# Substitutions in a minibinder directed at a DUF4145 domain-containing protein

The target was a DUF4145 domain-containing protein from Streptosporangiaceae.

Target sequence: MQIWPARTIRELPSEVPEPIRDRFQEGSRCEGAAAYRGAAAMYRAAVEELCKERGATNYKLYDKIEELRGQLDGDLIFDLHETRMLGNDSVHDGLTYSPEEVANVAELIVEMTQTLYIEPAKKAAMREARKQRREAHKNGESPADS

Starting minibinder sequence: SHRAELRRFFADLLRYFRERFAEDEARRQYRERGEINPEYPNDPGYTPDDAAQEAADRAAYEEVLAVYEALA

Co-folded model of the target and the binder:
């Protein structure tokens, strides 16, 4: 029986800024290689890039997340701290992470990026499409045939 | 090859961790000198809370190093 090394098994859509996507994919590659400490560290780094993209400037990740509290919903702030604590979590005995813990954090990051980047981009596109149809109607012309 | 790509990937991760350790050392030096880092004027410098994060990063580094060496 052959066991092949896993490749990147998780990706984020292009609506998510590249620095966040890159750290997340690095975490996923570590996860696929059963390097769970590396995966936890890289998923924390993805959250750090997310905070920086949202305008946080403090050095420490804890302080970056708290810097965003006035901007972001409280549930999102809680989720960001959940991800931070995995990567720097004194409650994990011997710094050992189960595959399930790592996967749950990866899924949490996917959910946060859906909320912050993907859903707003989708809503903006839908608004723009409706606006273009209304403007075409007001001008007395049928929508252009393509 | 896939093995060569993984080796390069893990080498880059090892470099990322070494850069993090250098940043922690710089923070320790600012604290020991009683100086403010002008890049991060609100950073109090290295604290006991940072020890837990540094330990997690070092454990991650050792794990990745072991994987990298197994691919050699």

All structures and effects on binding were computed from predicted complexes, and none was measured.

## The helical faces and the connecting loop

Binding by the mutant with glutamine in place of Tyr16, in the binder's first helix, was predicted to resemble that of the reference, initially the starting design. The tyrosine had rested against target Arg23 and Met42, whereas glutamine hydrogen-bonded to target Arg23 and Glu26. Polar bonds apparently compensated for the lost ring, and the reference was kept.

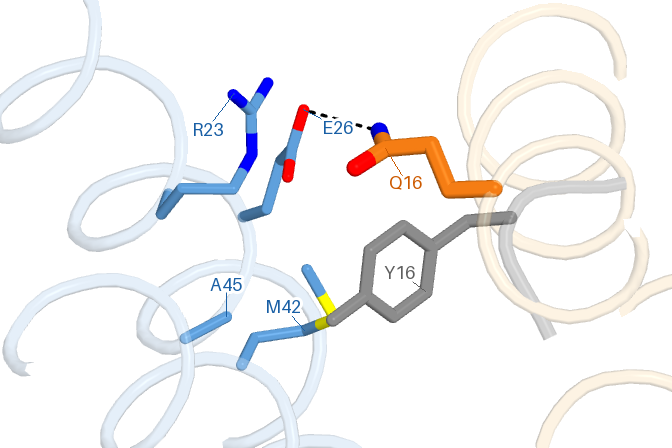
Glutamine (orange) in place of Tyr16 (gray), with target Arg23, Glu26, Met42 and Ala45 (blue). Only one of the repeated predictions is pictured each time, with dashes for its possible hydrogen bonds; a bond that most other predictions lack is treated as absent in the text.

The next mutant had aspartate in place of Tyr40 and serine in place of Asp43, both in the binder's loop, and lysine in place of Glu63 in its second helix. The prediction was greatly reduced binding, with no reliable placement on the target. Both loop residues had lain against target Tyr59, and Tyr40 also against target Asn58. Glu63 had packed against target Ala35 and Arg37, formed a salt bridge with that arginine, and hydrogen-bonded to the backbone of target Tyr36, Arg37 and Gly38. This mutant could not show which loss mattered most.

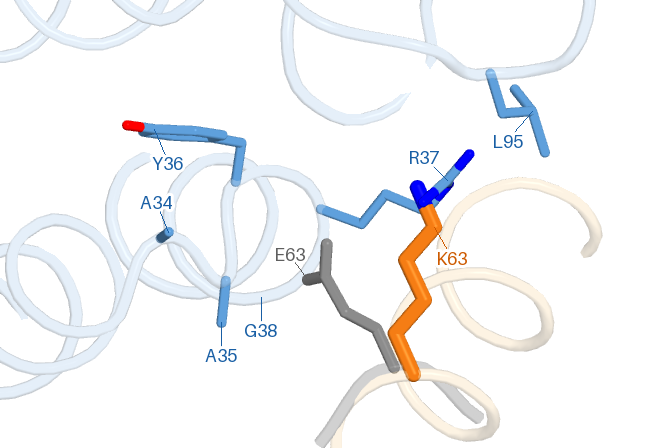
Lysine in place of Glu63, laid onto the earlier pose, with target Ala34 to Gly38 and Leu95.

With glutamine in place of Phe17 in the first helix, and threonine in place of Asp50 and lysine in place of Glu63 in the second, binding was expected to be far poorer. The binder adopted a different pose. Phe17 had covered target Ala41 and Met42, but glutamine only grazed target Arg37. The salt bridge from Asp50 to target Lys60 disappeared, and neither Thr50 nor Lys63 held a stable contact.

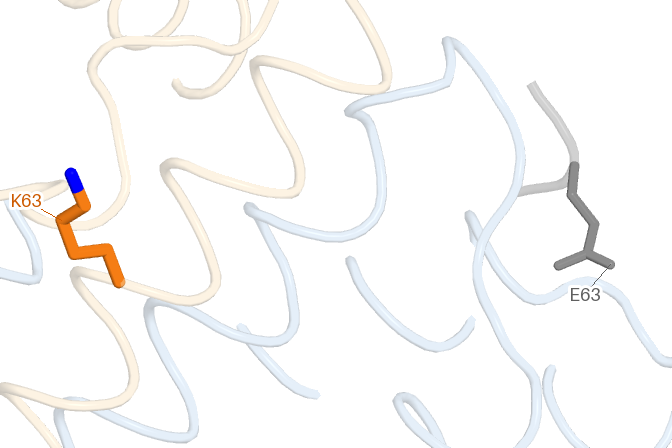
Lysine in place of Glu63, with the old binder laid onto the new pose and no target residue near enough to draw.

The computed effect of isoleucine in place of Ala56, in the second helix, was about neutral. Alanine had only brushed target Gly87, Leu95 and Tyr97, while the larger side chain packed against Leu95. Binder Arg20 also ceased to lie near the like charge of target Arg44. Neither change brought a clear benefit, and alanine was retained.

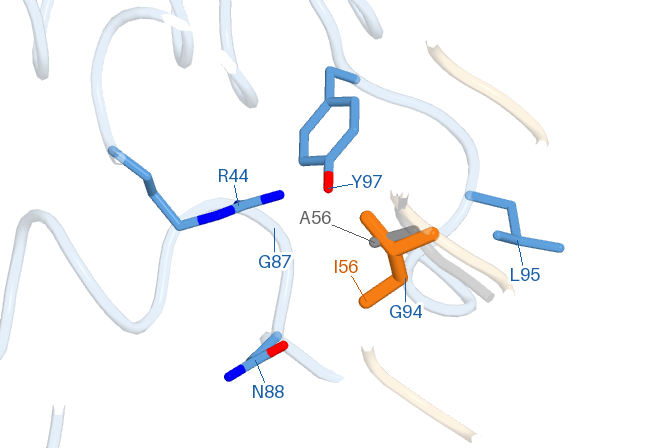
Isoleucine in place of Ala56, with target Arg44, Gly87, Asn88, Gly94, Leu95 and Tyr97.

In terms of predicted binding, the mutant with glutamate in place of the neighboring Ala55 was essentially unchanged. Alanine had skimmed target Leu95, and glutamate did little more against target Val91 and Leu95, suggesting a peripheral position with room for a charge. Binder Arg20 again drew away from target Arg44, and the reference stood.

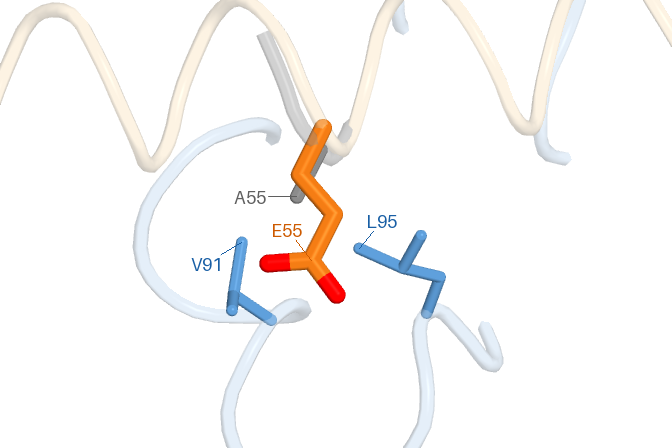
Glutamate in place of Ala55, with target Val91 and Leu95.

Lysine in place of Leu6 in the first helix, combined with leucine in place of Gln53 and arginine in place of Glu63 in the second, was predicted to disfavor complex formation strongly. No dependable pose emerged. Leu6 had met target Pro5, and Gln53 had packed against target Arg44 and Asn88, with a backbone hydrogen bond to the latter. An arginine at position 63 would face target Arg37 with a like charge, although its contribution was not isolated.

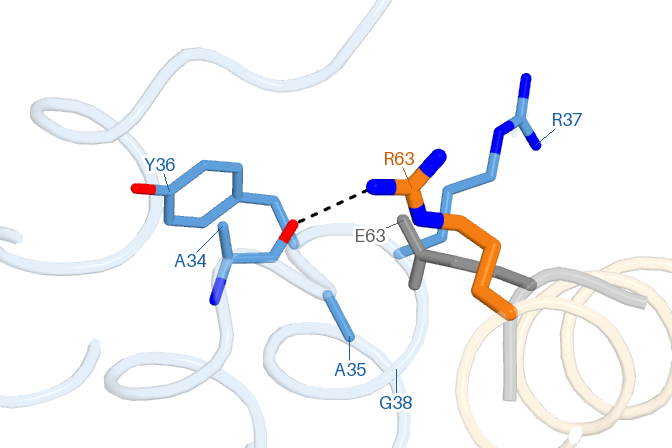
Arginine in place of Glu63, with target Ala34 to Gly38.

Binding by the mutant with arginine in place of Glu19 and proline in place of Asp24 in the first helix, and asparagine in place of Gly45 in the loop, was predicted to trail that of the reference. Arg19 brought a positive charge near target Arg23, where glutamate had made no stable contact. Proline, which generally disrupts helices, lost the aspartate's light touch on target Tyr59, and position 45 stayed unengaged. Elsewhere, binder Asp43 reached target Lys60 but approached the like charge of target Asp63. Repulsion and helix distortion were both plausible causes.

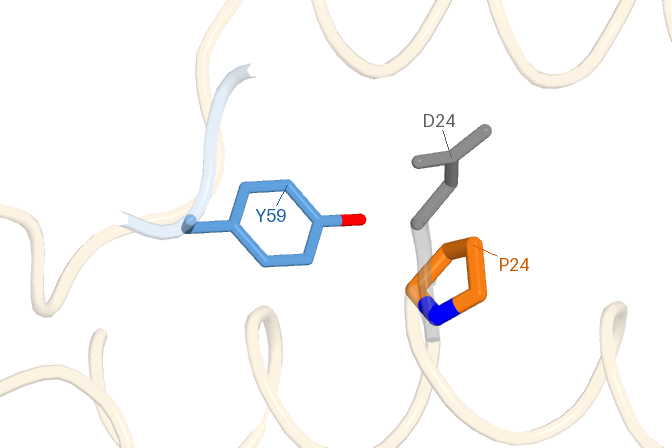
Proline in place of Asp24, with target Tyr59.

## Contacts around target Arg37

Leucine in place of Glu63 was examined alone, and the prediction was a large reduction in binding. The binder could no longer be placed with confidence. Leucine offered nonpolar bulk but could neither pair with target Arg37 nor accept hydrogen bonds. Target residues 36 to 38 began a helix, where backbone NH groups are typically exposed, so the glutamate had probably served as a cap for that helix end.

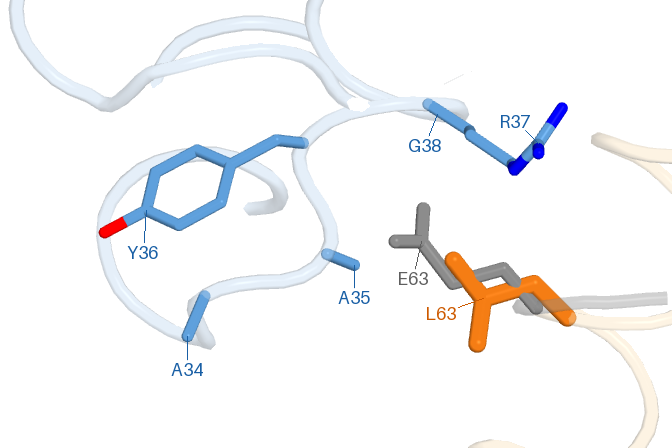
Leucine in place of Glu63, with target Ala34 to Gly38.

With lysine in place of Glu63 as the only substitution, binding was expected to be far poorer, and the pose was again undetermined. Lysine could not accept the backbone hydrogen bonds and would oppose the charge of target Arg37. This substitution could by itself account for the earlier mutants that contained it, so those said little about their other positions.

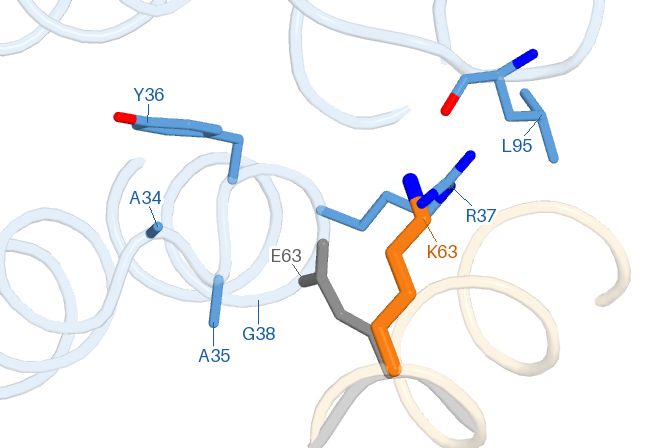
Lysine in place of Glu63, laid onto the earlier pose, with target Ala34 to Gly38 and Leu95.

The computed effect of valine in place of His2, glutamine in place of Ala60 and tryptophan in place of Glu63 was strongly detrimental, and no credible pose was found. His2, at the start of the binder, had made no lasting contact, whereas Ala60, in the second helix, had sat against target Arg37. Glutamine may have crowded that site, but loss of the Glu63 carboxylate offered a sufficient explanation. The starting design remained the reference.

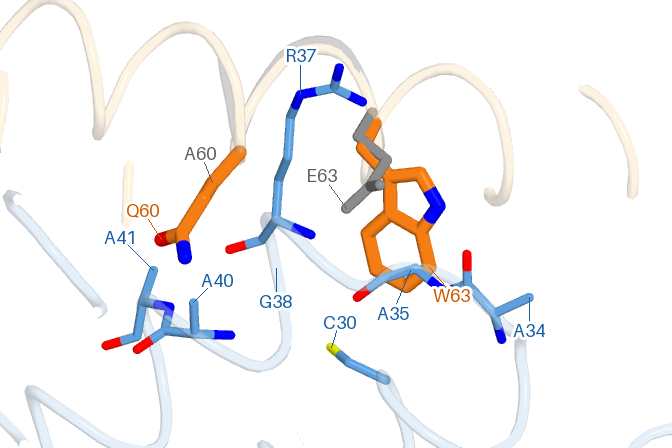
Tryptophan in place of Glu63 and glutamine in place of Ala60, laid onto the earlier pose, with target Cys30, Ala34, Ala35, Arg37, Gly38, Ala40 and Ala41.

## The surface around target Tyr59, Lys60 and Asn88

In terms of predicted binding, the mutant with aspartate in place of Gly45 was improved, and it became the reference. Glycine had made no stable contact from the loop, and aspartate only just reached target Lys60. However, binder Pro44 and Asp50 now packed against that lysine, and binder Asp49 formed a salt bridge with target Arg84. The acid may have helped seat the loop against this basic surface. Binder Arg20 and Gln53 moved off target Arg44, but they had also done so in the Pro24 mutant, so this was unlikely to explain the gain alone.

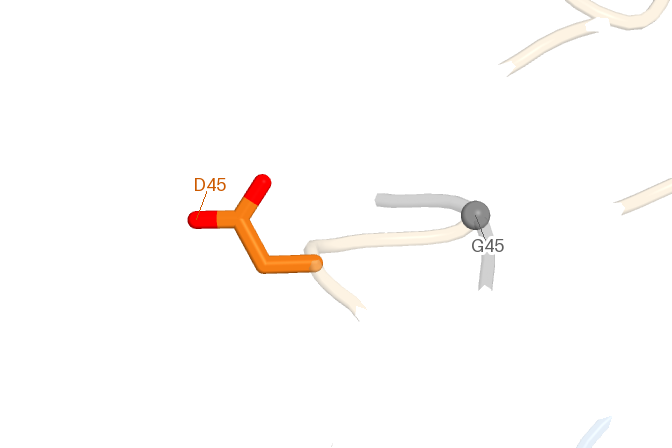
Aspartate in place of Gly45, with the old binder laid onto the new pose and no target residue near enough to draw.

Tyrosine in place of Asp24, threonine in place of Pro44 and valine in place of Ala51 were together predicted to favor complex formation, and all were carried into a new reference. Position 24 exchanged a hydrogen bond to target Tyr59 for ring packing. Thr44 gave up the proline's contact with target Lys60, and position 51, in the second helix, remained clear of the target. Binder Asp45 now formed a salt bridge with target Lys60, while binder Asp49 and Gln53 hydrogen-bonded to target Asn88 and Glu48, respectively. The gain could not be assigned to any one substitution.

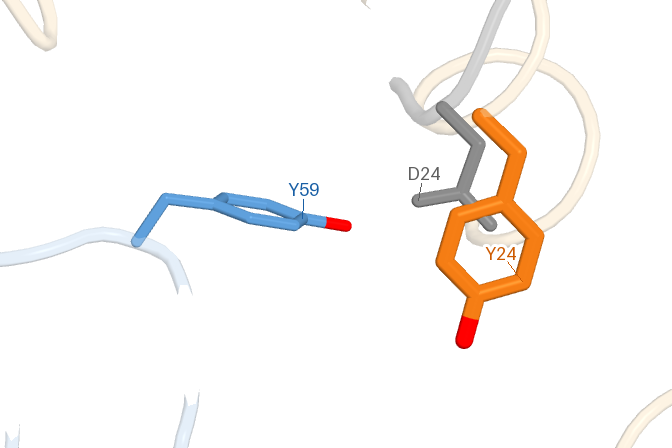
Tyrosine in place of Asp24, with target Tyr59.

Binding by the mutant with serine in place of Ala52, in the second helix, was predicted to match that of the reference. Alanine had rested on target Asn88, whereas serine made only glancing contact with target Val91, and binder Asp57 lost its salt bridge to target Arg44. These losses appeared tolerable, but the serine was not adopted.

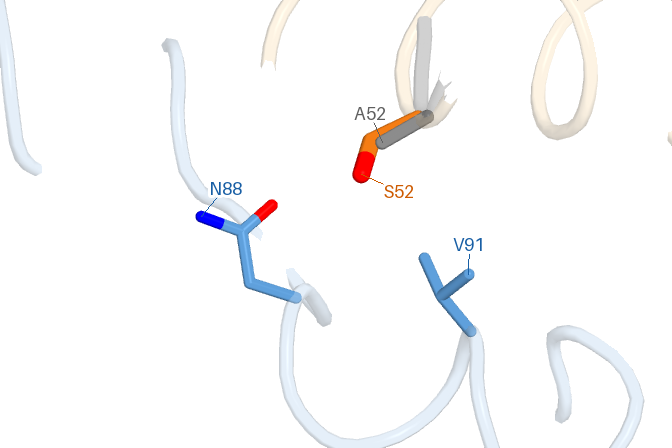
Serine in place of Ala52, with target Asn88 and Val91.

A further mutant had leucine in place of Tyr16, tryptophan in place of Thr47 in the loop, and isoleucine in place of Gln53. The prediction was reduced binding. Leucine preserved the packing against target Arg23 and Met42, but tryptophan lost the threonine's marginal contact with target Lys60, and isoleucine could not hydrogen-bond to target Glu48. Binder Glu23 also lost its hydrogen bond to target Tyr59, Tyr24 its packing there, and Asp45 its bridge to target Lys60. The cost seemed to lie in this region, although no substitution was isolated.

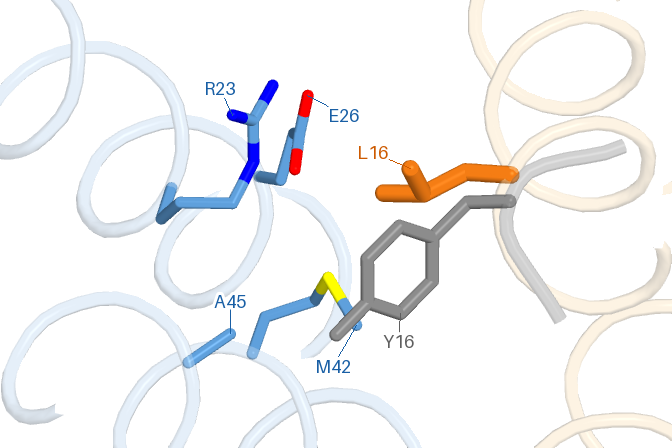
Leucine in place of Tyr16, with target Arg23, Glu26, Met42 and Ala45.

## The central contacts and the flanks of the helices

With lysine in place of Arg20, in the first helix, binding was expected to be comparable, and the reference was kept. The arginine's salt bridge to target Glu48 gave way to faint contacts with target Glu48 and Tyr59. Binder Tyr24, Gln53 and Ala59 also lost contacts. The contacts did not explain why so little changed, but the bridge appeared dispensable.

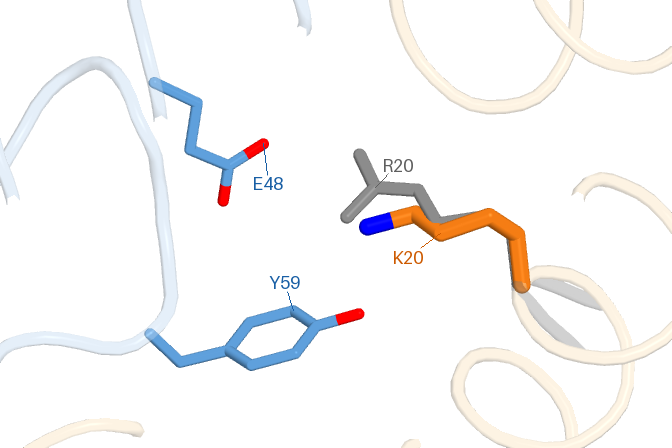
Lysine in place of Arg20, with target Glu48 and Tyr59.

The computed effect of aspartate in place of Tyr24, asparagine in place of Ala56 and glutamine in place of Ala59 was about neutral, and none was retained. The restored aspartate scarcely reached target Tyr59. In the second helix, Asn56 turned light contacts into hydrogen bonds with target Asn88 and Tyr97, and Gln59 left target Leu95 to bond with target Arg37. Binder Gln53 found new partners, while binder Asp49 lost its bond to target Asn88 and Asp57 its bridge to target Arg44. Gains and losses may have cancelled.

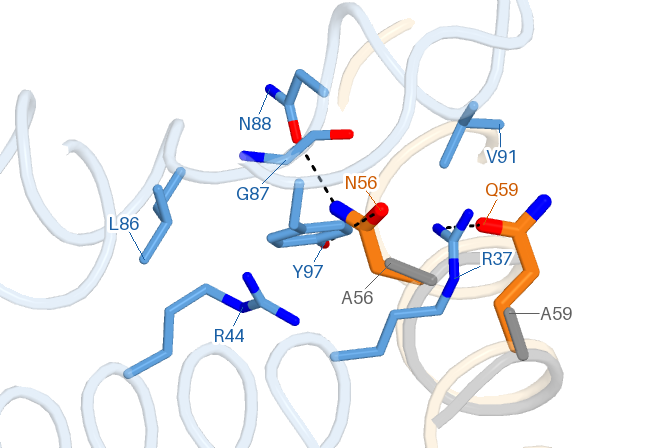
Asparagine in place of Ala56 and glutamine in place of Ala59, with target Arg37, Arg44, Leu86, Gly87, Asn88, Val91 and Tyr97.

In terms of predicted binding, the mutant with glycine in place of Ala60 was severely impaired. Alanine had packed against target Arg37, whereas glycine made only slight contact with target Arg37, Gly38 and Ala41. The pose shifted, bringing binder Tyr61 and Val64 onto the target while binder Phe9 left target Glu26 and binder Leu13 and Tyr16 left target Met42. The methyl group probably fixed the spacing at this site, and glycine may also have loosened the helix.

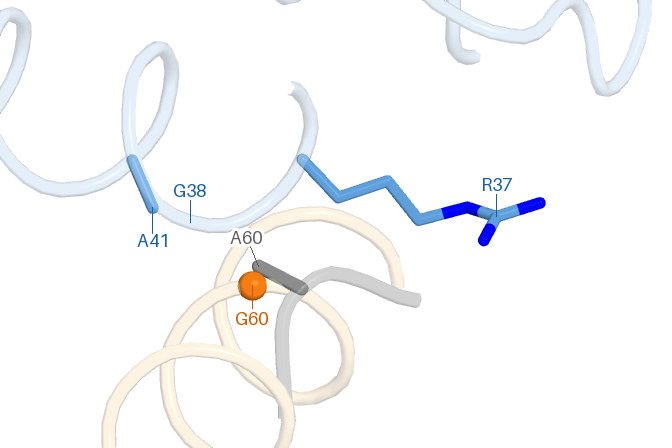
Glycine in place of Ala60, with target Arg37, Gly38 and Ala41.

Proline in place of Phe10 and aspartate in place of Arg20 in the first helix, with methionine in place of Asn42 in the loop, were predicted to disfavor complex formation strongly. The binder settled in another pose. Proline lost the phenylalanine's light contact with target Cys30 and Ala33 and may have distorted the helix. Asp20 paired with target Arg44 instead of Glu48, and Met42 of the binder lay on target Met85 and Asp89, where asparagine had skimmed target Asn58. These new contacts evidently did not make up for the original arrangement.

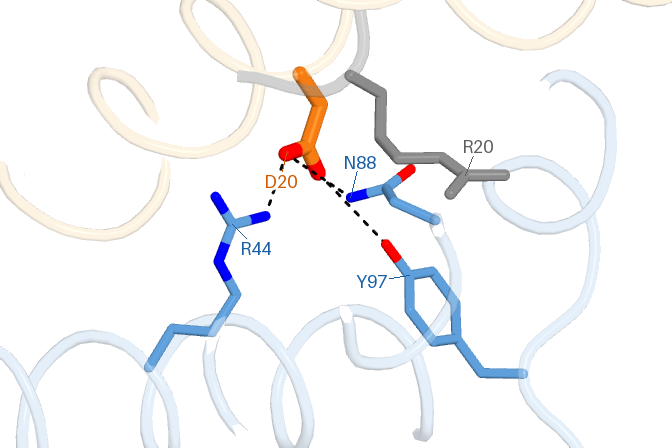
Aspartate in place of Arg20, with the old binder laid onto the new pose and target Arg44, Asn88 and Tyr97.

Binding by the mutant with tyrosine in place of Phe9 and serine in place of Glu23 in the first helix, and asparagine in place of Asp50, was predicted to fall below that of the reference. Tyrosine kept contact with target Arg29 but lost target Glu26 and Cys30. Serine preserved the hydrogen bond to target Tyr59 without the packing, and asparagine lay against target Lys60 without a salt bridge. Binder Asp43 gained a bridge to that lysine, apparently too little to offset these combined losses.

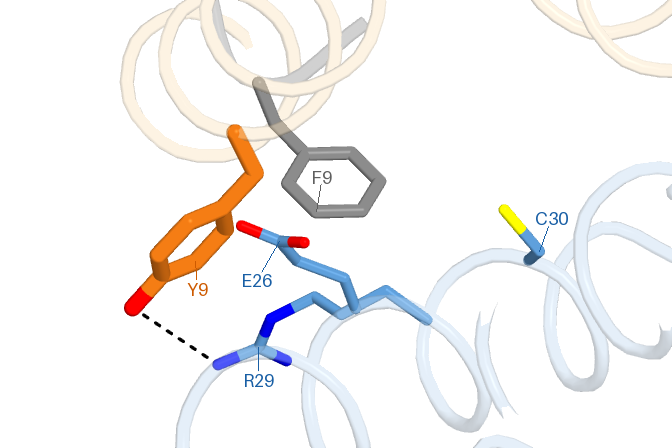
Tyrosine in place of Phe9, with target Glu26, Arg29 and Cys30.

## Requirements of the interface

The best design carried Tyr24, Thr44, Asp45 and Val51. It was predicted to bind far better than the starting design, with a confidently modelled interface.

Final sequence: SHRAELRRFFADLLRYFRERFAEYEARRQYRERGEINPEYPNDTDYTPDDVAQEAADRAAYEEVLAVYEALA

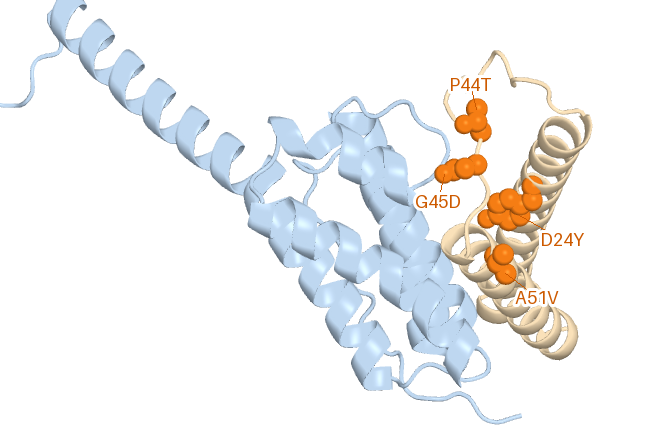
The final complex, with the target in pale blue, the binder in pale orange and the side chains that differ from the start as orange spheres.

The predictions most clearly favored glutamate at binder position 63, bonding to the backbone of target residues 36 to 38 and pairing with target Arg37, and alanine rather than glycine nearby at position 60. They also favored acidic side chains facing the target's basic patch, with Asp45 and Asp50 at target Lys60 and Asp49 at target Arg84. Of these, only Asp45 was tested alone.

The modelled interface further rested on binder Phe9, Leu13 and Phe17, whose hydrophobic side chains covered the target surface around Glu26, Cys30, Ala41 and Met42, and on binder Glu23, Tyr24, Arg27 and Tyr40 around target Tyr59. Their individual contributions were not isolated. Binder positions 16, 20, 52, 55 and 56 each accepted a single substitution with little predicted effect, and extra packing or hydrogen bonds along the second helix brought no clear gain.

Above all, the predictions argued against a basic or hydrophobic residue at position 63 and glycine at position 60. Less certainly, because the evidence came from combined substitutions, they argued against proline within the first helix, a hydrophobic replacement for Gln53, and added positive charge near target Arg23.